Interviewer: What is the target here?

Designer: A bacterial tail collar domain-containing protein; the sequence modeled may be only one domain of it.
Target sequence: MDVFLGQLLLVPYNFAPQGWAFCNGQLLPIAQNTALFSLLGTTYGGNGQTTFALPDLRGRVPLSSGQGPGLSNYALGEVGGAENITLLAAQMPQHGHSVQANSGDPTDTTPTNNVPAGGSTGSYNAAANSVMAAGMIGAAGGSQPHENRPPYLTLNWIIALEGIYPSRS

Interviewer: And what does the binding site look like?

Designer: It is mixed. L27, L28 and P29 on the target form a greasy strip, with T51 and A53 on strands nearby. Q32 and T34 add polar side chains, and loops around F15 to G19 and N24 to Q26 expose backbone that a binder can hydrogen-bond. L161 and E162 lie at another edge.

Interviewer: What goes against it?

Designer: A minibinder of 82 residues, which meets the site mostly through its strands.
Starting binder: MTKEDFEEIVEIIEEEFPNYKPIEDSEKHNQYLAISDDGRALSIQLDDDGDVIAFQYWDEDGKASNFEPTDENLEKVLELLQ

A model of the two together, with the target as the first chain:
């Protein structure tokens, strides 16, 4: 069975067969791989004079280049995405916190395990012009990154270094 | 093969096979790549811990051969560099 030069293959074993290489972003010498270089150029790296690079698919999901309907445009060889994400304040759902109170008369002299209550003298005003002590409402969250990868199973991507040249028509 | 084995292999290559010129940028790709004027080349590929995961050799006709990182295969690779 003939293989196209530069063909990608996903394999479940931990070696590259003769005539193949892992897609680990490694450099290949141009002089020994001129046909493959004519297909890949320096799209994935290398100096373009003596070396060029293979794709690096370790930890990456391949994605077609171009632009699908309603989607972004992706250049060939483009890398993107992130393994971890930290939420920004602007990314949180809009929300608030109520302070519970009782509209009746006070029943206790201590704040412990109690809520604010009304009184026989005016304790409230309709307008705000100041703030209460810092820390009366405790801080939450630590801005820690969270995992951004779905469940995955790793296999190995290999690329053919030998094969039928995939000619343009 | 370990990182220590890799360092020994590179020393052997540079001392005994000086016609294979290393490519400086290959280290950034977890790799030791050396190219000879006669068109032969050797790549030693590493994992992130520096352990050897593969040898790859190109003969003077540009034909690639892969080798798993064993002592037996290292001997074969060194013979090919001659």

Interviewer: How firm is the evidence?

Designer: Structures and rankings alike are computed, and no binding has been measured. Each trial is compared with the parent, the best design so far.

Interviewer: Trial 1 is a single substitution, I35→F. What does the isoleucine do?

Designer: I35 sits on the binder's first strand and packs against target P29. With phenylalanine there, the design ranks worse, so the parent stays. F35 still packs on P29 and adds T51, but binder H29 loses its hydrogen bond to the backbone of G25. The larger ring may fit only at a cost to its surroundings.

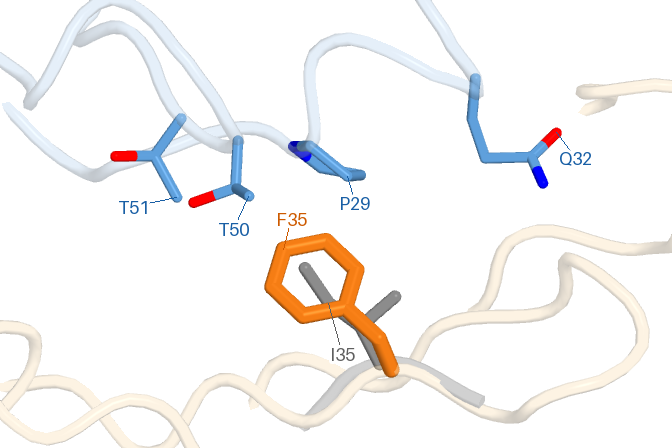
Close-up of I35→F, with the old side chain gray, the new one orange, and target residues P29, Q32, T50 and T51 blue. Dashes in these pictures mark polar contacts in a single prediction; the discussion ignores those that don't recur across predictions.

Interviewer: Trial 2 pairs L33→T with G39→S. What are those two doing in the parent?

Designer: L33, also on the first strand, packs on target L27. G39, on the second, uses its own backbone to hydrogen-bond Q32. The pair ranks far worse, and the parent is kept. Neither new residue has a reliably predicted placement. Threonine is smaller and more polar than leucine, which plausibly suits L27 less well, but the two effects can't be separated.

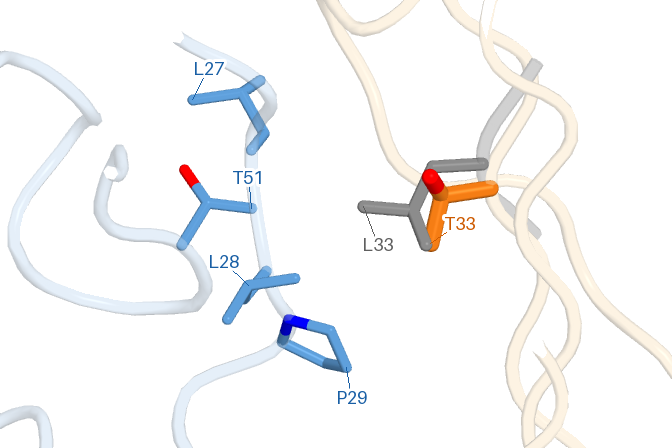
Close-up of L33→T beside target residues L27, L28, P29 and T51.

Interviewer: Trial 3 moves to a loop, with E68→P. Is E68 an important contact?

Designer: Not visibly; it only grazes target F15. Even so, the substitution ranks worse, and the parent remains. P68 has no lasting contact with the target. So slight a loss hardly explains the result; proline's restriction of the binder's backbone may matter more.

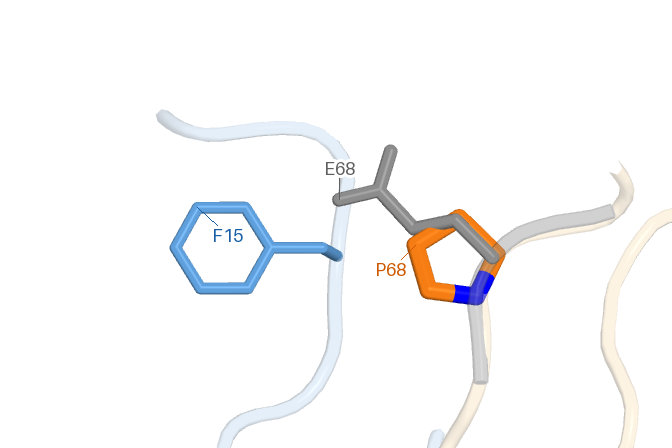
Close-up of E68→P near target residue F15.

Interviewer: Trial 4 joins L33→H to E68→A. What would you watch?

Designer: L33 above all, since it packs on L27, while E68 merely brushes F15. The double substitution ranks far worse and is dropped. The model can't place either new side chain with confidence. Histidine is more polar than leucine, a likely handicap beside L27, though alanine at 68 could contribute too.

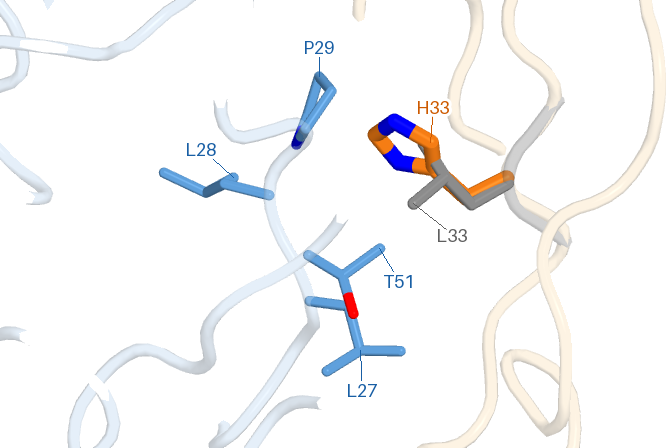
Close-up of L33→H laid onto the parent's pose, with target residues L27, L28, P29 and T51.

Interviewer: Trial 5 puts asparagine at two places, H29→N and Q31→N. What do the originals hold?

Designer: H29, on a helix, packs on L27, and its side chain hydrogen-bonds the backbone of G25. Q31, on the first strand, packs on Q26 and L27 and also bonds the backbone of L27. Together the changes rank worse; the parent is unchanged. N29 has no stable contact. N31 keeps Q26 and the backbone bond but no longer packs on L27. Binder D25 and L33 pick up contacts with L27 and L28, evidently without making up the difference. Asparagine is shorter than either original, so reach is a reasonable suspect.

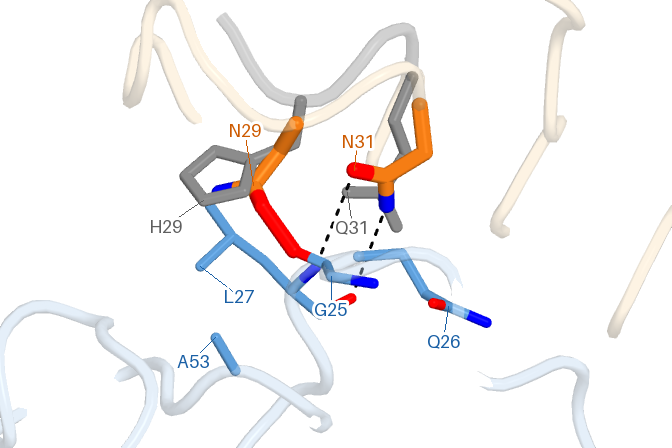
Close-up of H29→N and Q31→N with target residues G25, Q26, L27 and A53.

Interviewer: Trial 6 is Y20→F, which removes one hydroxyl. Does Y20 meet the target?

Designer: No, this loop residue has no stable contact with it. The substitution ranks better, and F20 is carried forward in a new parent. F20 doesn't touch the target either, so the contacts leave the gain unexplained. An effect within the binder itself is possible.

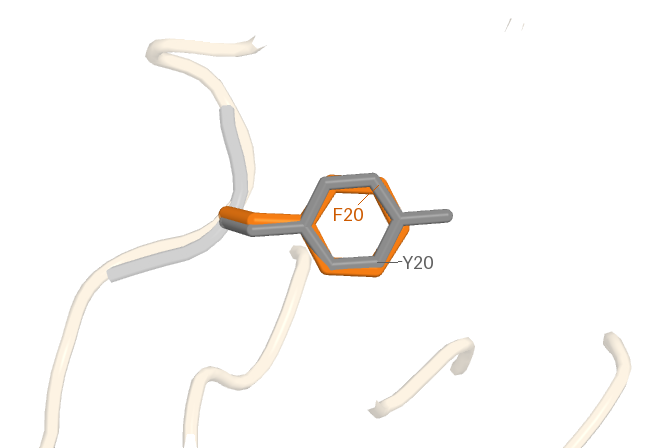
Close-up of Y20→F, with no target residue near enough to be drawn.

Interviewer: Trial 7 returns to the first strand with L33→F, alone. Both residues are greasy, so what is at stake?

Designer: Size and shape. In this parent, L33 packs on both L27 and P29. Phenylalanine ranks far worse, and the parent holds. The model finds no dependable position for F33. Since this is a lone substitution, the penalty belongs to it: being greasy is not enough, and the ring is probably too bulky here.

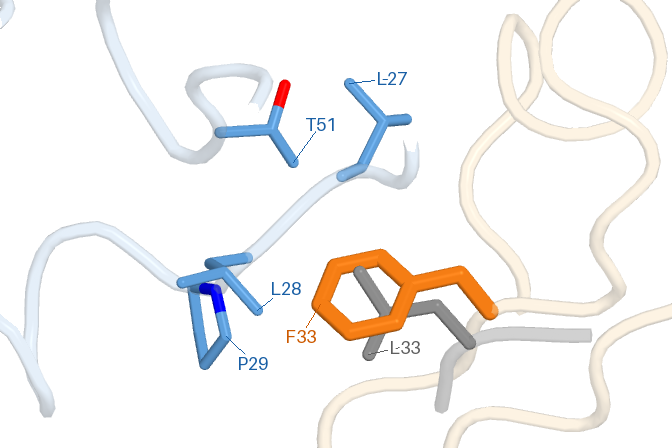
Close-up of L33→F with target residues L27, L28, P29 and T51.

Interviewer: Trial 8 combines Y57→F and G62→E. Where do they sit?

Designer: Y57 is on the third strand, without a stable target contact. G62 is on the fourth and just skims Q32. The pair ranks better and becomes the parent. F57 still makes no contact, while E62 packs on Q32 and hydrogen-bonds T34. Binder A41 also gains packing on Q32. A longer, polar side chain plausibly suits Q32 and T34, but no trial separates its share from that of F57.

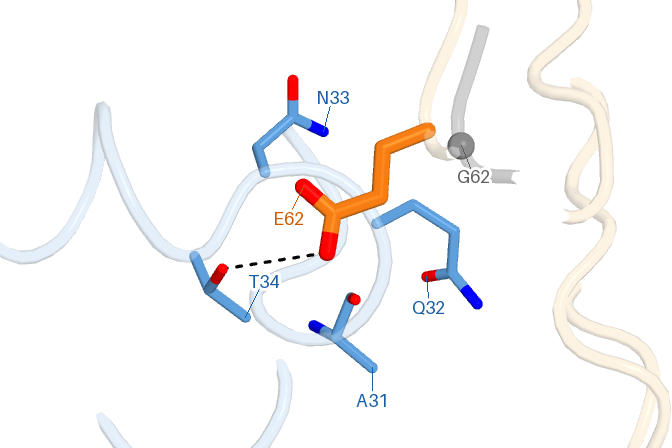
Close-up of G62→E with target residues A31, Q32, N33 and T34.

Interviewer: Trial 9 brings in two aspartates, S36→D and N66→D. What do they replace?

Designer: S36 barely reaches Q32. N66, on the fourth strand, is much busier: its side chain hydrogen-bonds the backbone of A16, P17 and W20, and its own backbone bonds Q18. The combination ranks far worse, leaving the parent in place. Neither aspartate is confidently positioned. Swapping N66's neutral amide for a negative charge may spoil that bonding, although S36→D is not ruled out as a cause.

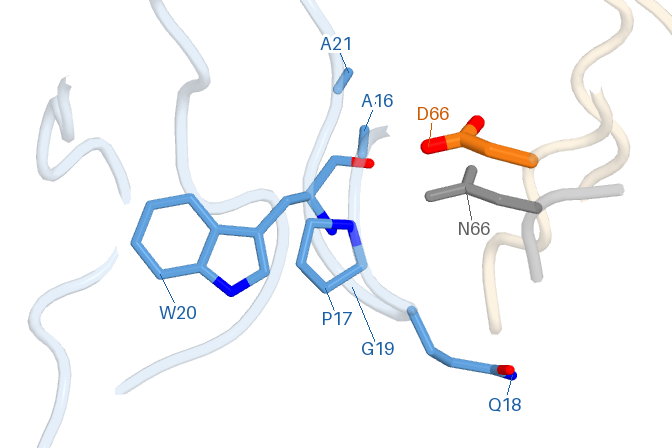
Close-up of N66→D with target residues A16, P17, Q18, G19, W20 and A21.

Interviewer: In trial 10, neighbors on the first strand change together: L33→W and I35→N. What is being replaced?

Designer: Two greasy contacts, L33 on L27 and P29, and I35 on P29. The result ranks far worse, and the parent survives. Both new side chains lack a trustworthy placement. Tryptophan is much larger than leucine and asparagine is polar where isoleucine was not, so either could disturb the packing.

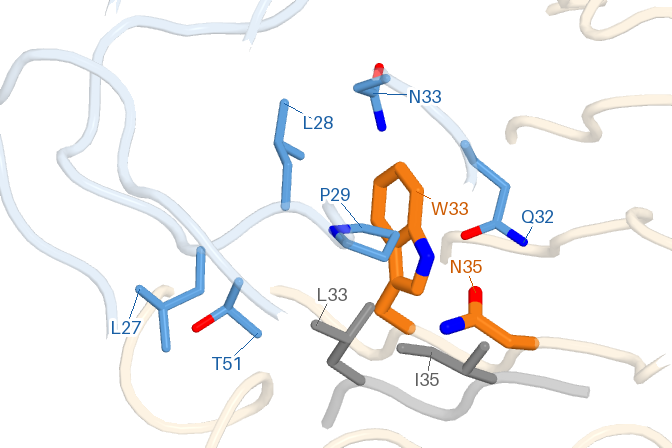
Close-up of L33→W and I35→N with target residues L27, L28, P29, Q32, N33 and T51.

Interviewer: Trial 11 tries L33→Y with N66→Q. Glutamine keeps the amide, so is that a gentle change?

Designer: Chemically, yes, but it is longer, and N66 bonds the backbone of A16, P17 and W20. L33 again packs on L27 and P29. The pair ranks far worse, so nothing carries over. Once more the new residues can't be placed reliably. Tyrosine's bulk and glutamine's extra length are both plausible causes, and this trial doesn't divide the blame.

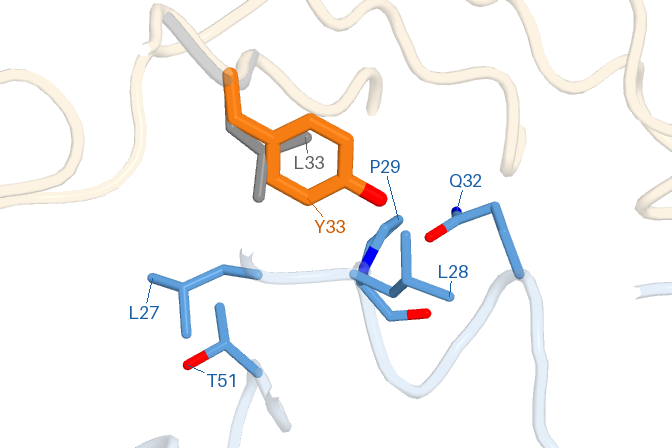
Close-up of L33→Y laid onto the parent's pose, with target residues L27, L28, P29, Q32 and T51.

Interviewer: Trial 12 makes two helix substitutions, S26→A and H29→R. What do they start from?

Designer: S26 lightly touches L27. H29 packs on L27 and hydrogen-bonds the backbone of G25. The design ranks better and takes over as the parent. A26 touches L27 as lightly as before, and R29 keeps both of histidine's contacts. Elsewhere, binder Q31 and Q45 now pack on Q26, while L33 no longer packs on P29. Arginine's length and charge may help at 29, but alanine's part is unknown.

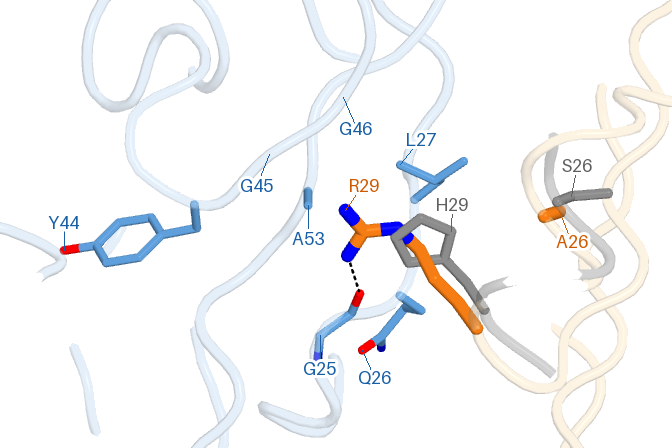
Close-up of S26→A and H29→R with target residues G25, Q26, L27, Y44, G45, G46 and A53.

Interviewer: Trial 13 is W58→F with E62→V. What does the tryptophan contribute?

Designer: W58, on the third strand, packs on L28, P29, Q32 and N33, and hydrogen-bonds N33. E62 packs on Q32. The double change ranks far worse, and the parent stands. F58 keeps L28, P29 and Q32 but loses N33, and V62 has no stable contact. Phenylalanine is smaller and can't form tryptophan's side-chain hydrogen bond, while valine lacks glutamate's polarity; both losses may count.

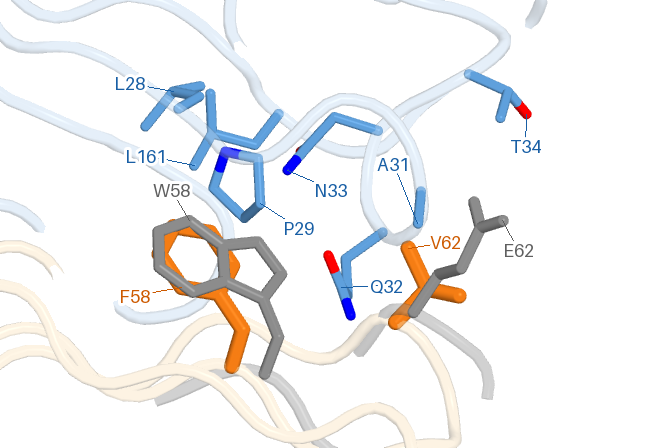
Close-up of W58→F and E62→V with target residues L28, P29, A31, Q32, N33, T34 and L161.

Interviewer: Trial 14 has Q45→R and A64→I. Are these central positions?

Designer: They look peripheral. Q45 packs on Q26, and A64 lies lightly against Q18, G19, L161 and E162. Yet the pair ranks far worse and is set aside. R45 gives up Q26 for faint touches on F22 and N24, while I64 packs more fully on L161 and E162. More contact at 64 evidently doesn't rescue the design, and the contacts alone don't explain so large a drop.

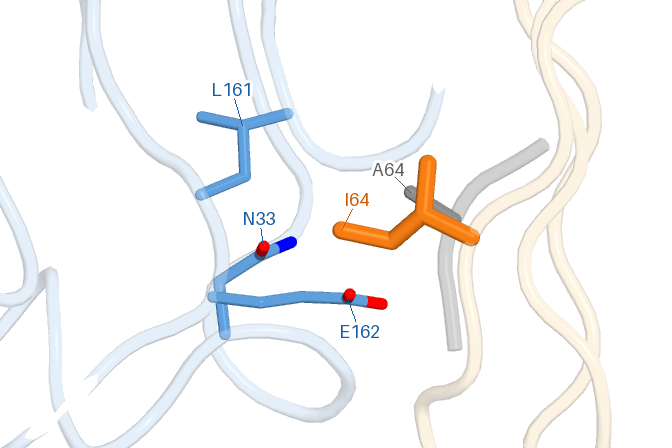
Close-up of A64→I with target residues N33, L161 and E162.

Interviewer: Trial 15 changes R29→L and A41→E. What does the parent have there?

Designer: R29 packs on L27 and bonds the backbone of G25; A41, on the second strand, packs on P29 and Q32. Together the substitutions rank far worse, and the parent is retained. Neither has a settled pose. Leucine can't make arginine's side-chain hydrogen bond, and glutamate puts a larger, charged group where a small one sat against P29. Either may be responsible.

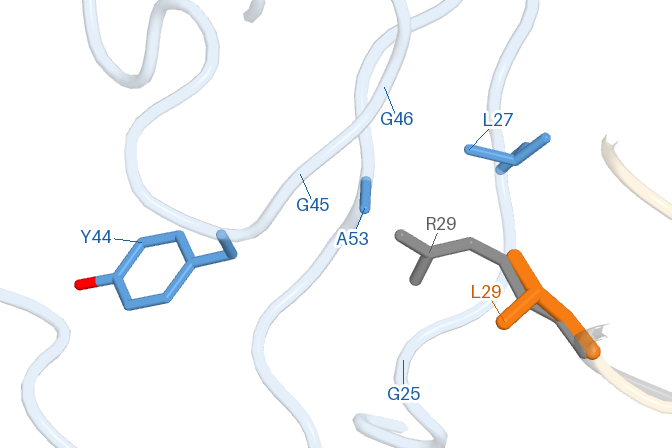
Close-up of R29→L laid onto the parent's pose, with target residues G25, L27, Y44, G45, G46 and A53.

Interviewer: Trial 16 stays on that second strand, with G39→P and A41→V. What is at risk?

Designer: The hydrogen bond from G39's backbone to Q32, and A41's packing on P29 and Q32. The pair ranks far worse; the parent is untouched. V41 keeps its contacts, but P39 only grazes Q32 and the bond is gone. Binder I23 also loses T51, and W58 loses its bond to N33. Proline's limits on backbone shape and bonding are a likely factor.

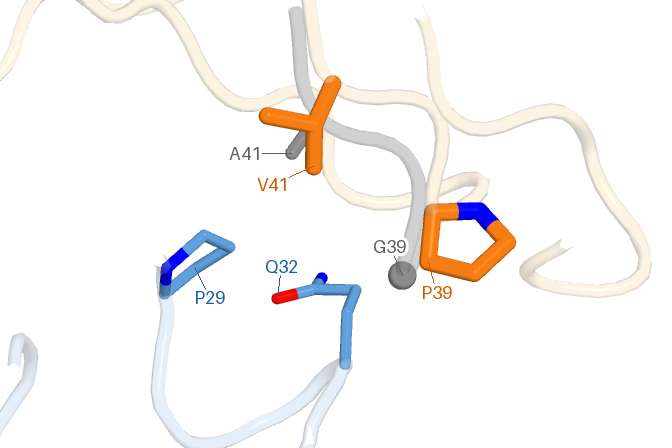
Close-up of G39→P and A41→V with target residues P29 and Q32.

Interviewer: Trial 17 reverses the charge at 29 with R29→E, and sets E62→G. What do the parent's residues touch?

Designer: R29 has L27 and the backbone of G25; E62 has Q32. This version ranks worse, so the parent continues. E29 still packs on L27 but drops the bond to G25, and G62 barely meets Q32 and E162. The lost hydrogen bond and the missing side chain at 62 both fit the decline, in unknown proportion.

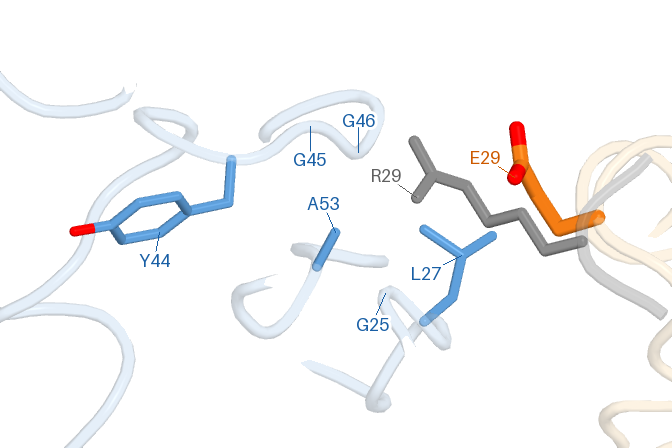
Close-up of R29→E with target residues G25, L27, Y44, G45, G46 and A53.

Interviewer: Trial 18 takes L33→I and E62→R. Does either keep the old character?

Designer: Isoleucine stays greasy and of similar size, next to L27. Arginine stays long and polar near Q32 but flips the charge. The design ranks about level with the parent, which therefore remains. I33 packs on L27 and P29; R62 packs on Q32 and hydrogen-bonds the backbone of A31. Against that, N66 loses its backbone bond to Q18. Similar size and polarity may explain why so little changes overall.

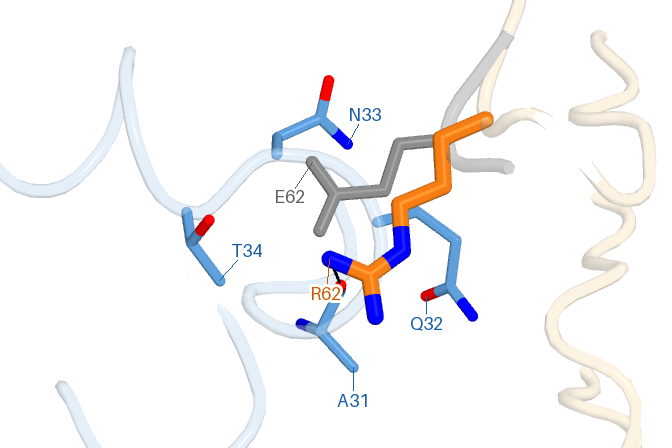
Close-up of E62→R with target residues A31, Q32, N33 and T34.

Interviewer: Which design finishes on top?

Designer: The parent from trial 12, carrying Y20→F, S26→A, H29→R, Y57→F and G62→E. It ranks far better than the starting binder.
Final binder: MTKEDFEEIVEIIEEEFPNFKPIEDAEKRNQYLAISDDGRALSIQLDDDGDVIAFQFWDEDEKASNFEPTDENLEKVLELLQ

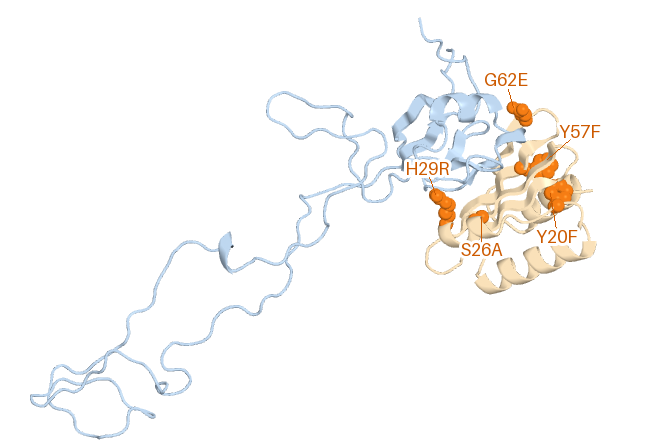
The whole final complex, with the target pale blue, the binder pale orange, and the side chains that differ from the start shown as orange spheres.

Interviewer: So what does this target want from a binder?

Designer: The predictions favor a compact greasy center facing L27, L28 and P29. At 33, leucine or isoleucine serves; phenylalanine alone is heavily penalized, and the designs with threonine, histidine, tryptophan or tyrosine all fall far behind, though each carries a second change. At 35, isoleucine is preferred to phenylalanine. Keep tryptophan at 58, where it covers that strip and bonds N33, with the caution that its replacement was only tried alongside another.

Interviewer: And around that center?

Designer: Polar side chains that reach. At 29, arginine looks best, bonding the backbone of G25 while packing on L27; asparagine, leucine and glutamate all appear in lower-ranked pairs. Asparagine at 66 bonds exposed backbone, and neither aspartate nor glutamine is a promising substitute, again judging from pairs. At 62, a long polar residue near Q32 seems useful, and glutamate and arginine both appear in well-ranked designs. Keep glycine at 39 and a small residue at 41, more tentatively.

Interviewer: What should a designer avoid?

Designer: Aromatic bulk or added polarity at 33, proline at 39 or 68, and the assumption that more contact means a better rank: F35 and I64 both gain contacts in designs that fall. Y20→F teaches the reverse, since a residue that never touches the target can still improve the prediction.